A binder for EspC, an excreted virulence factor from Saccharothrix, faces a problem of mixed chemistry. The site runs along the target's helices and across a loop, and its hydrophobic side chains lie among many arginines. Burying nonpolar surface is generally favorable, whereas burying a charge without a partner is costly, so the binder must accommodate both.

The target sequence is: MFTADTGRMRASAKRFRQAGDRVEVASGALAGTEVPGGAFGESGPGPRTAAVLDAAVARRTEGLRRRRHSLADIADRIERDADTYDDTDNANSDDITRAGAQ

The starting design, a helical minibinder of 81 residues, is: PKTKLVSFLELFNNPAELEEFVVALLVHGPATIENVRKVLSRIGVPPTEKSVQNMLKIMKRFKKAHEADEETDDALDKFLK

The predicted pose of the binder on its target:
């Protein structure tokens, strides 16, 4: 027999939403980071360092945006499953109450 | 003596691999001026005030991003398994 603790499920969904919020903050800060070509000087490894970091900023920002979306989807799914289990429990409780009143 | 700094940058023709290496240099240790100077010295970038401040800002943002990514990555793996 499967038995769910919907309180634990909803707490997990909340933690995933909170993690998504932290990811969104990090993504926004990273997206606002400008790395101009001269940020590390105009000679030696400076220009390539700036180019590498600029590309890394863009790549990591996009990855974090995808991660936030996935976390929101997971949280939504958990909440729907918890709602289903609560609805089932409520229907069963209502049935028991009606029978007992007879 | 001259090191193979050009070879260091040439080790990573794939931007994702170079990103991982540079991010690893940035997230090891604290986001401090001392650590930034060590990182800049290691990659051969002169530690001028501007380069130090630029790298420090970038380091802090990458560390936060890395921490958020690792925390959610671990949580997702544990939850899905």
């Amino acid at each position: 027999m499967f038995t769910a603790d919907t309180g634990r499920m909803r707490a997990s969904a909340k933690r995933f939403r909170q993690a998504g919020d932290r990811v969104e903050v990090a993504s926004g800060a990273l997206a606002g980071t400008e790395v101009p070509g001269g940020a590390f000087g105009e000679s030696g490894p400076g220009p390539r360092t700036a180019a590498v970091l600029d590309a890394a900023v863009a790549r990591r920002t996009e990855g974090l945006r995808r991660r936030r979306h996935s976390l929101a989807d997971i949280a939504d799914r958990i909440e729907r499953d918890a709602d289903t289990y609560d609805d089932t429990d409520n229907a069963n409780s209502d049935d028991i109450t009606r029978a007992g009143a007879q | 003596p001259k090191t193979k700094l050009v070879s260091f940058l040439e080790l990573f023709n794939n931007p994702a691999e170079l990103e991982e290496f540079v991010v690893a240099l940035l997230v090891h240790g604290p986001a401090t001026i001392e650590n930034v100077r060590k990182v800049l010295s290691r990659i051969g970038v002169p530690p001028t005030e501007k380069s130090v401040q630029n790298m420090l800002k970038i380091m802090k943002r990458f560390k936060k991003a890395h921490e958020a990514d690792e925390e959610t990555d671990d949580a997702l793996d544990k939850f899905l398994k």

All structures and binding outcomes described here are computed, and none is measured. Each round applies several edits to the best design so far. Residues belong to the binder unless identified as the target's.

## Round 1

All told, the V45M/N54F/I58F/T72Y variant is predicted to bind more weakly than the starting design. In helix 4, Phe54 gives up asparagine's hydrogen bond to the backbone of target Ala39 and spreads over target Val35 and Phe40, which residue 58 no longer reaches. The new rings may compete for space, although Tyr72 also loses a hydrogen bond to target Arg67. The starting design stays.

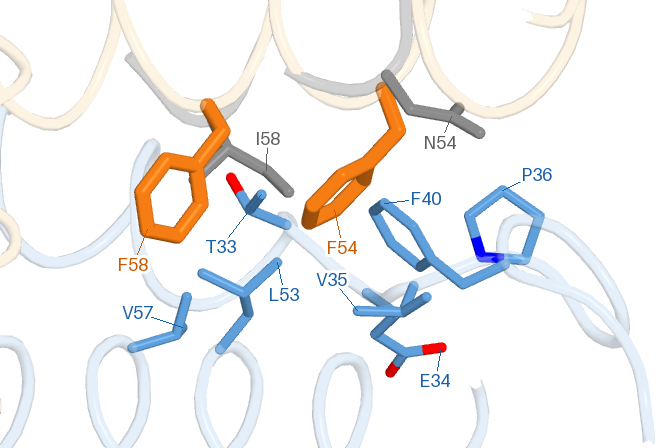
N54F/I58F near target Val35, Phe40 and Leu53, with old side chains gray, new ones orange and target residues blue. In every panel, a dashed line is a polar contact in that particular model; only those that persist from model to model count as bonds in the text.

## Round 2

With V23W/V45L/M55N in place, the binder is predicted to fall far short of the starting design. No reliable bound structure emerges, so contacts cannot explain the result. One possibility is that polar asparagine poorly replaces Met55, which lies against target Phe40 and Leu53.

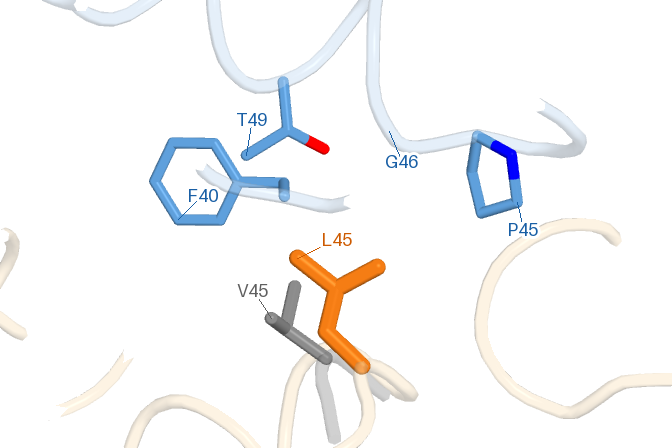
V45L beside target Phe40, Pro45, Gly46 and Thr49.

## Round 3

Judged against the starting design, L26V/I43T/N54Y confers essentially no change in modelled binding and is not kept. Tyr54 trades the hydrogen bond to target Ala39 for contact with target Pro36. Val26 settles against target Leu53, but Leu40 and Ile58 leave target Phe40, so gains and losses may cancel.

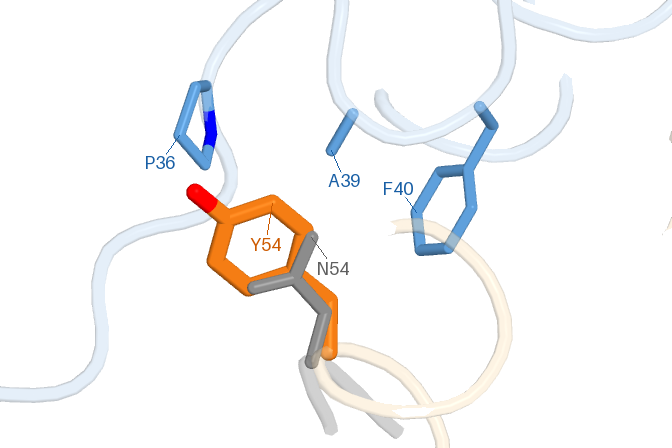
N54Y with target Pro36, Ala39 and Phe40.

## Round 4

On balance, V23M/V45I/K64L is a predicted gain for binding, and this variant becomes the best design so far. In the binder's loop, Ile45 keeps valine's contacts with target Phe40, Pro45 and Thr49 and, being one carbon larger, also reaches target Gly46. On helix 4, Leu64 covers target Ala26, which lysine only grazes. Met23 stays peripheral. Better nonpolar coverage is a plausible cause, although no edit is tested alone.

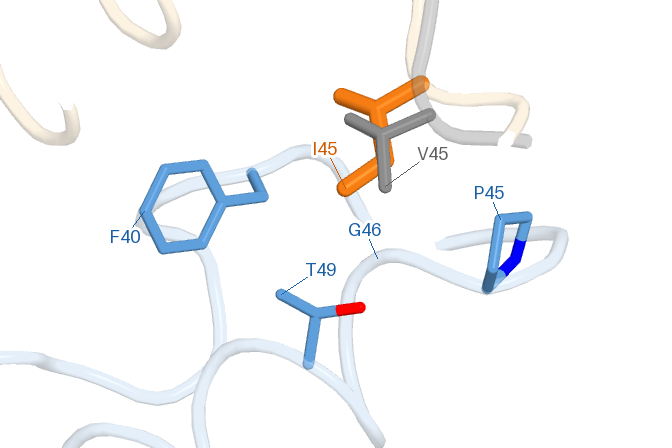
V45I among target Phe40, Pro45, Gly46 and Thr49.

## Round 5

In the R61K/A68E/F79W variant, computed recognition of the target is far poorer than in the best design so far. Arg61 hydrogen-bonds to target Thr33 and the backbone of target Ala29. Lysine keeps the charge but makes neither bond, presumably because it lacks arginine's broad, multi-donor guanidinium group. Trp79 also loses contact with target Ser12, and a new salt bridge from Glu68 to target Arg22 does not rescue the combination.

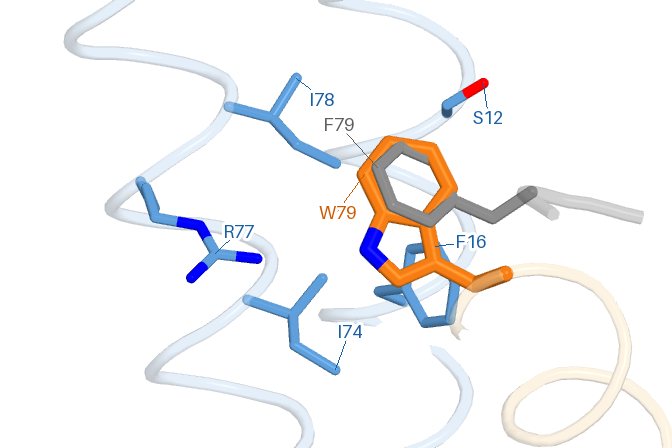
F79W near target Ser12, Phe16 and Ile78.

## Round 6

The F12N/E19D/A65G/K78R variant's predicted affinity is roughly maintained, and the edits are set aside. The shorter Asp19 in helix 2 loses the salt bridge to target Arg59, and Arg78 sits near the like charge of target Arg15. New hydrogen bonds, from Asn12 to target Arg48 and from the Gly65 backbone to target Arg60, may compensate.

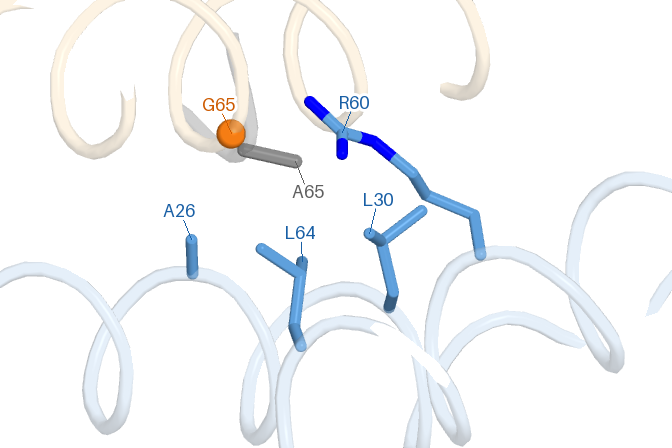
A65G with target Ala26, Leu30, Arg60 and Leu64.

## Round 7

Overall, the L5I/L26F/F62L/L64A variant is expected to bind more weakly. Phe62 in helix 4 spans target Leu30, Ala56, Val57 and Arg60, whereas leucine reaches only the first and last. Ala64 scarcely meets target Ala26. Both smaller side chains probably leave nonpolar surface uncovered, even though Phe26 gains contact with target Leu53.

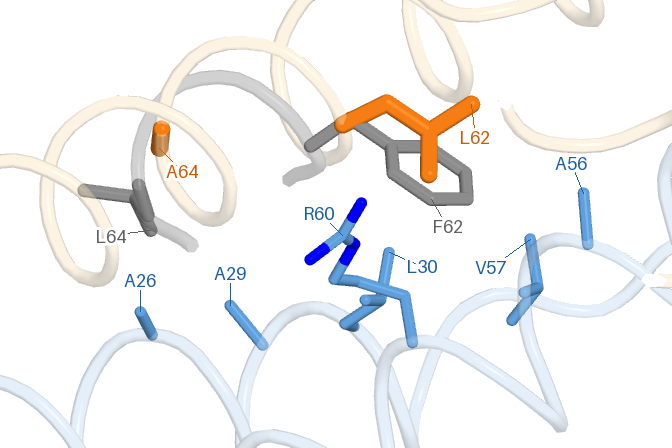
F62L/L64A facing target Ala26, Leu30, Ala56, Val57 and Arg60.

## Round 8

With F8W/L40R/I43A/F79V in place, the binder is predicted to underperform the best design so far by a wide margin. Its placement is too uncertain to give new contacts. Plausible liabilities are a charge replacing Leu40 in helix 3, beside target Phe40, and removal of the Phe79 ring from target Phe16 and Ile78.

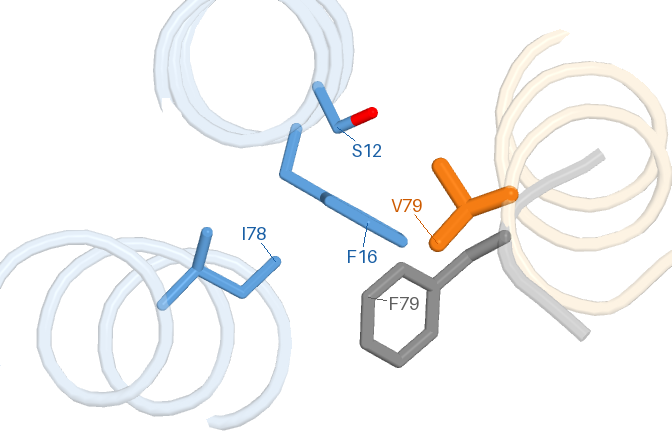
F79V alongside target Ser12, Phe16 and Ile78.

## Round 9

Judged against the best design so far, F12Y/L18V/L40I/F79V confers diminished binding in the model. Near the end of helix 4, Val79 retains target Phe16 but loses target Ser12 and Ile78. Ile40 parts from target Phe40, Tyr12 shifts from target Pro45 toward target Val52, and Val18 keeps its contact. Reduced hydrophobic packing at several positions is the likely cost.

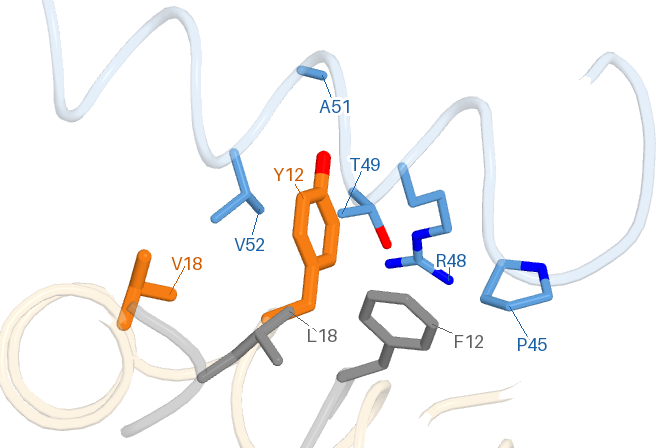
F12Y/L18V near target Pro45, Arg48 and Val52.

## Round 10

Taken together, E19G/L64Q/D73G/A75S is a predicted loss for binding. Gly19 has no side chain to pair with target Arg59 or cover target Val52 and Ala56, and Ser75 largely withdraws from target Arg15 and Phe16. Gln64 still meets target Ala26. Since round 6 tolerates losing the same salt bridge, poorer packing or the destabilizing effect of glycine on helices may matter more.

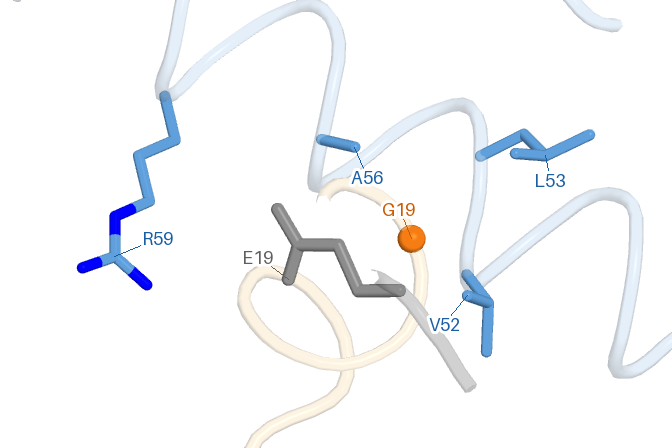
E19G opposite target Val52, Leu53, Ala56 and Arg59.

## Round 11

In the K50N/N54H/A68G variant, modelled recognition is about equal to that of the best design so far, which is retained. His54 rests on target Ala39 and Phe40, while Asn50 takes over hydrogen bonding to that alanine's backbone, perhaps preserving the hold on the loop. Gly68 loosens contact with target Arg22 and Val23 at no evident net cost.

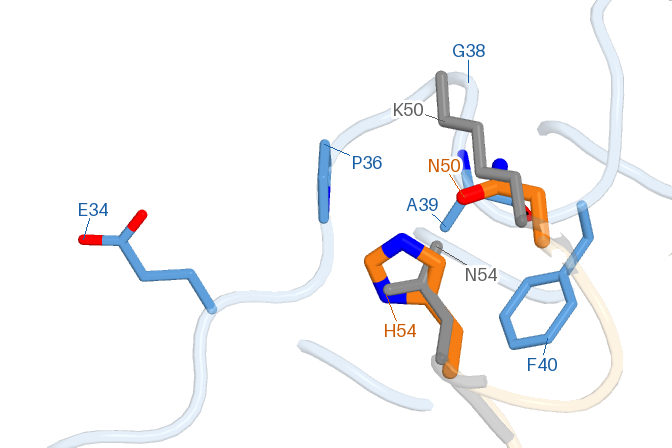
K50N/N54H beside target Gly38, Ala39 and Phe40.

## Round 12

The I45W/N54Y/I58F variant's computed affinity decreases sharply. Trp45 loses target Pro45 and Gly46. As in round 1, Phe58 abandons target Val35 and Phe40 for target Val57, while the ring at position 54 moves in. Tyr54 is tolerated in round 3, so suspicion falls on excess bulk at positions 45 and 58, or on crowding among the rings.

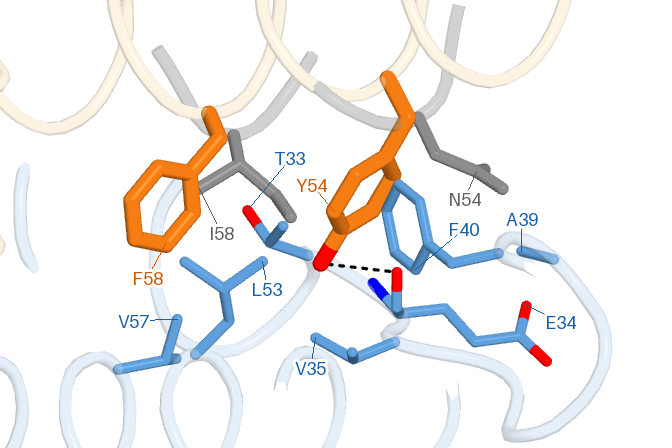
N54Y/I58F with target Val35, Phe40, Leu53 and Val57.

## Round 13

All told, the P15D/V22I/I58L/D73N variant is predicted to bind more strongly, and all four edits are carried forward. In helix 2, Pro15 merely rests against target Arg48, whereas Asp15 forms a salt bridge with it and also touches target Val52. The Leu9 backbone gains a hydrogen bond to the same arginine. Ile22 and Leu58 keep their predecessors' hydrophobic partners, and Asn73 makes no lasting contact. Charge pairing is an attractive explanation, but subtler packing changes could contribute.

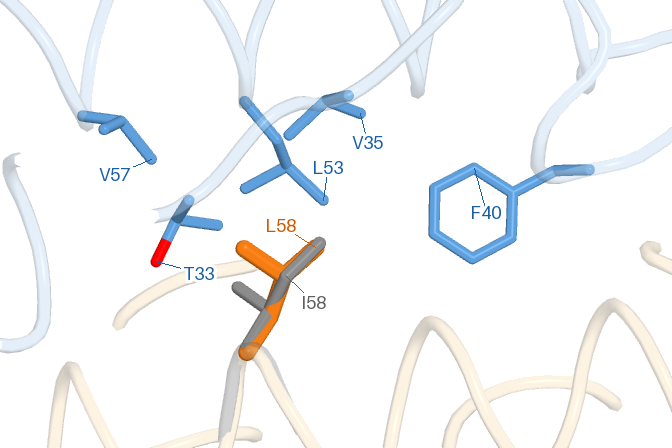
I58L among target Val35, Phe40 and Leu53.

## Round 14

With F62P/A68S/E71D in place, the binder is expected to fall far below the best design so far. There is no dependable complex to inspect. Proline removes the broad contact surface of Phe62 and lacks the backbone NH that a helix needs, so it may distort helix 4.

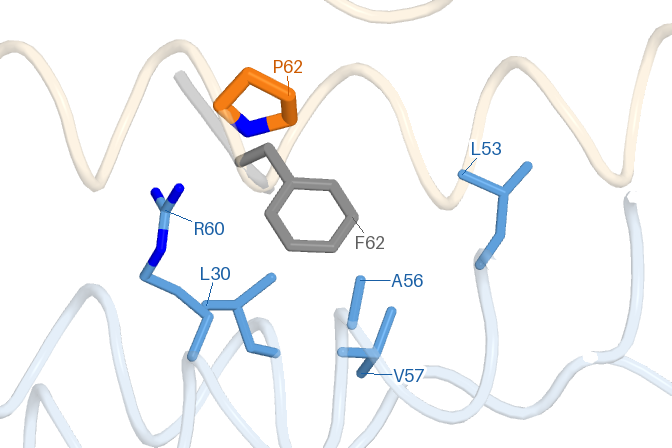
F62P near target Leu30, Ala56, Val57 and Arg60.

## Round 15

Compared with the best design so far, F12R/M23L/K50G/L58G confers greatly diminished predicted binding. Leu58 fits against target Val35, Phe40 and Leu53, where glycine probably leaves a cavity. Gly50 loses lysine's hydrogen bond to the backbone of target Gly38, and both glycines may loosen helix 4. The backbone of Arg12 bonds to target Arg48, but that of Leu9 lets go.

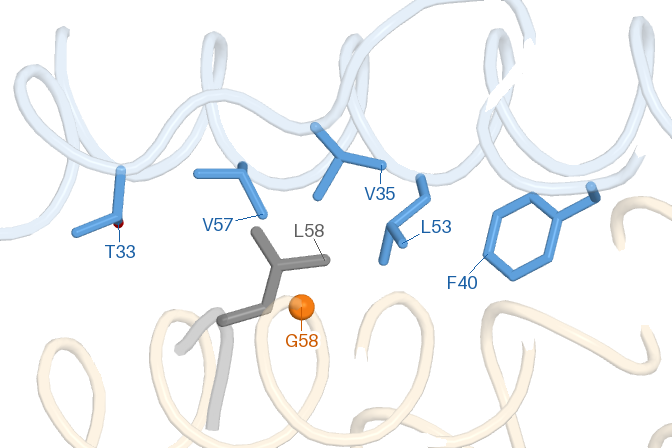
L58G facing target Val35, Phe40 and Leu53.

## Round 16

As a whole, L5V/L9E/I22V/E71R is about neutral for predicted binding and is not adopted. Glu9 in helix 1 loses leucine's contacts with target Pro45 and Arg48, while Val22 still meets target Leu53. Arg71 continues to lie against target Ala19 and Arg22, although a salt bridge becomes a meeting of like charges. The lost interactions therefore appear dispensable in this setting.

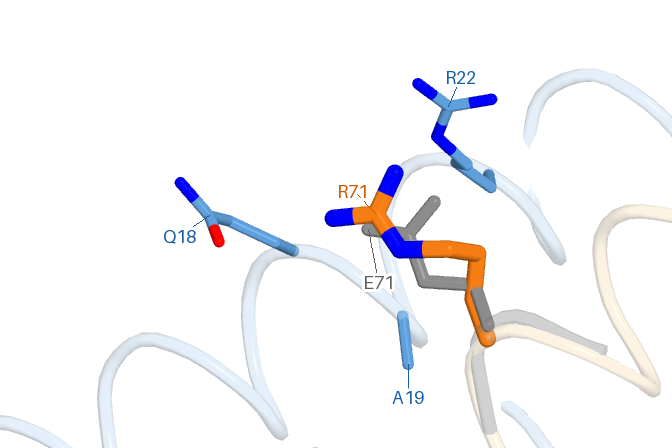
E71R beside target Gln18, Ala19 and Arg22.

## Round 17

In the N14H/E19S/E71P variant, predicted recognition is poorer than in the best design so far. Ser19 hydrogen-bonds to target Arg59 but gives up the salt bridge and contact with target Val52 and Ala56. His14 remains marginal. Pro71 only brushes target Arg22, and Phe62, Ala75 and Lys78 also lose contacts. Because round 16 tolerates charge reversal at position 71, a disturbed helix is more plausible than any need for an acid there.

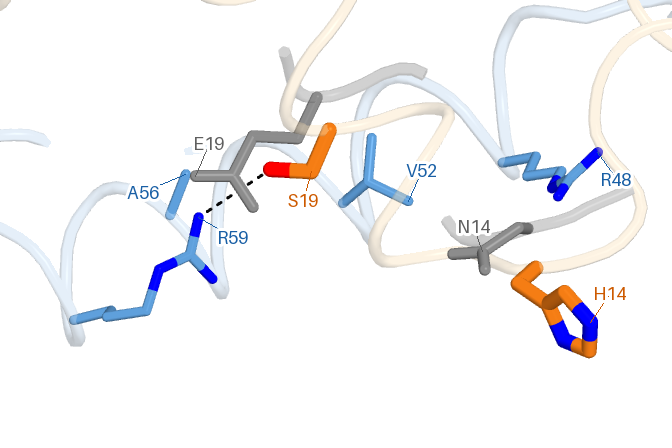
N14H/E19S with target Arg48, Val52, Ala56 and Arg59.

## The resulting design

The best design overall comes from round 13 and carries P15D/V22I/V23M/V45I/I58L/K64L/D73N. It is predicted to bind far better than the starting design, with a confidently modelled interface.

Its sequence is: PKTKLVSFLELFNNDAELEEFIMALLVHGPATIENVRKVLSRIGIPPTEKSVQNMLKLMKRFKLAHEADEETNDALDKFLK

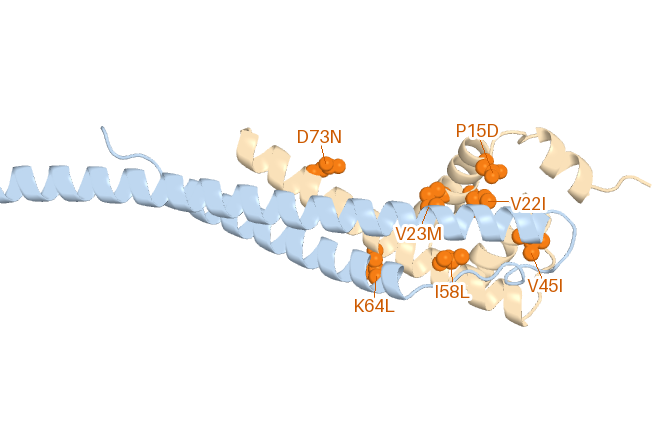
The whole final complex, with the target pale blue, the binder pale orange and side chains that differ from the start as orange spheres.

## What the target asks of a binder

Because edits always come in groups, preferences at single positions remain inferences. The predictions favor medium-sized nonpolar side chains around target Phe40 and Leu53: isoleucine at binder position 45, methionine at 55, leucine or isoleucine at 58, and isoleucine or valine at 22. Farther along helix 4, they favor phenylalanine at 62 and 79, and leucine at 64 over target Ala26.

Among polar groups, they favor Arg61, which donates hydrogen bonds to target Ala29 and Thr33, and Asp15 opposite target Arg48. Glu19 and Asp69 also pair with target arginines, yet not every salt bridge seems necessary: position 19 tolerates aspartate, and position 71 even arginine. Position 54 accepts histidine or tyrosine when position 58 stays aliphatic.

The predictions disfavor aromatic bulk at 45 and 58, polar replacements at 40 and 55, smaller side chains at 62 and 79, and the combination containing Lys61 and Trp79. They also disfavor proline within helix 4 and glycine in place of a large contacting side chain, although glycine can replace Ala65 or Ala68.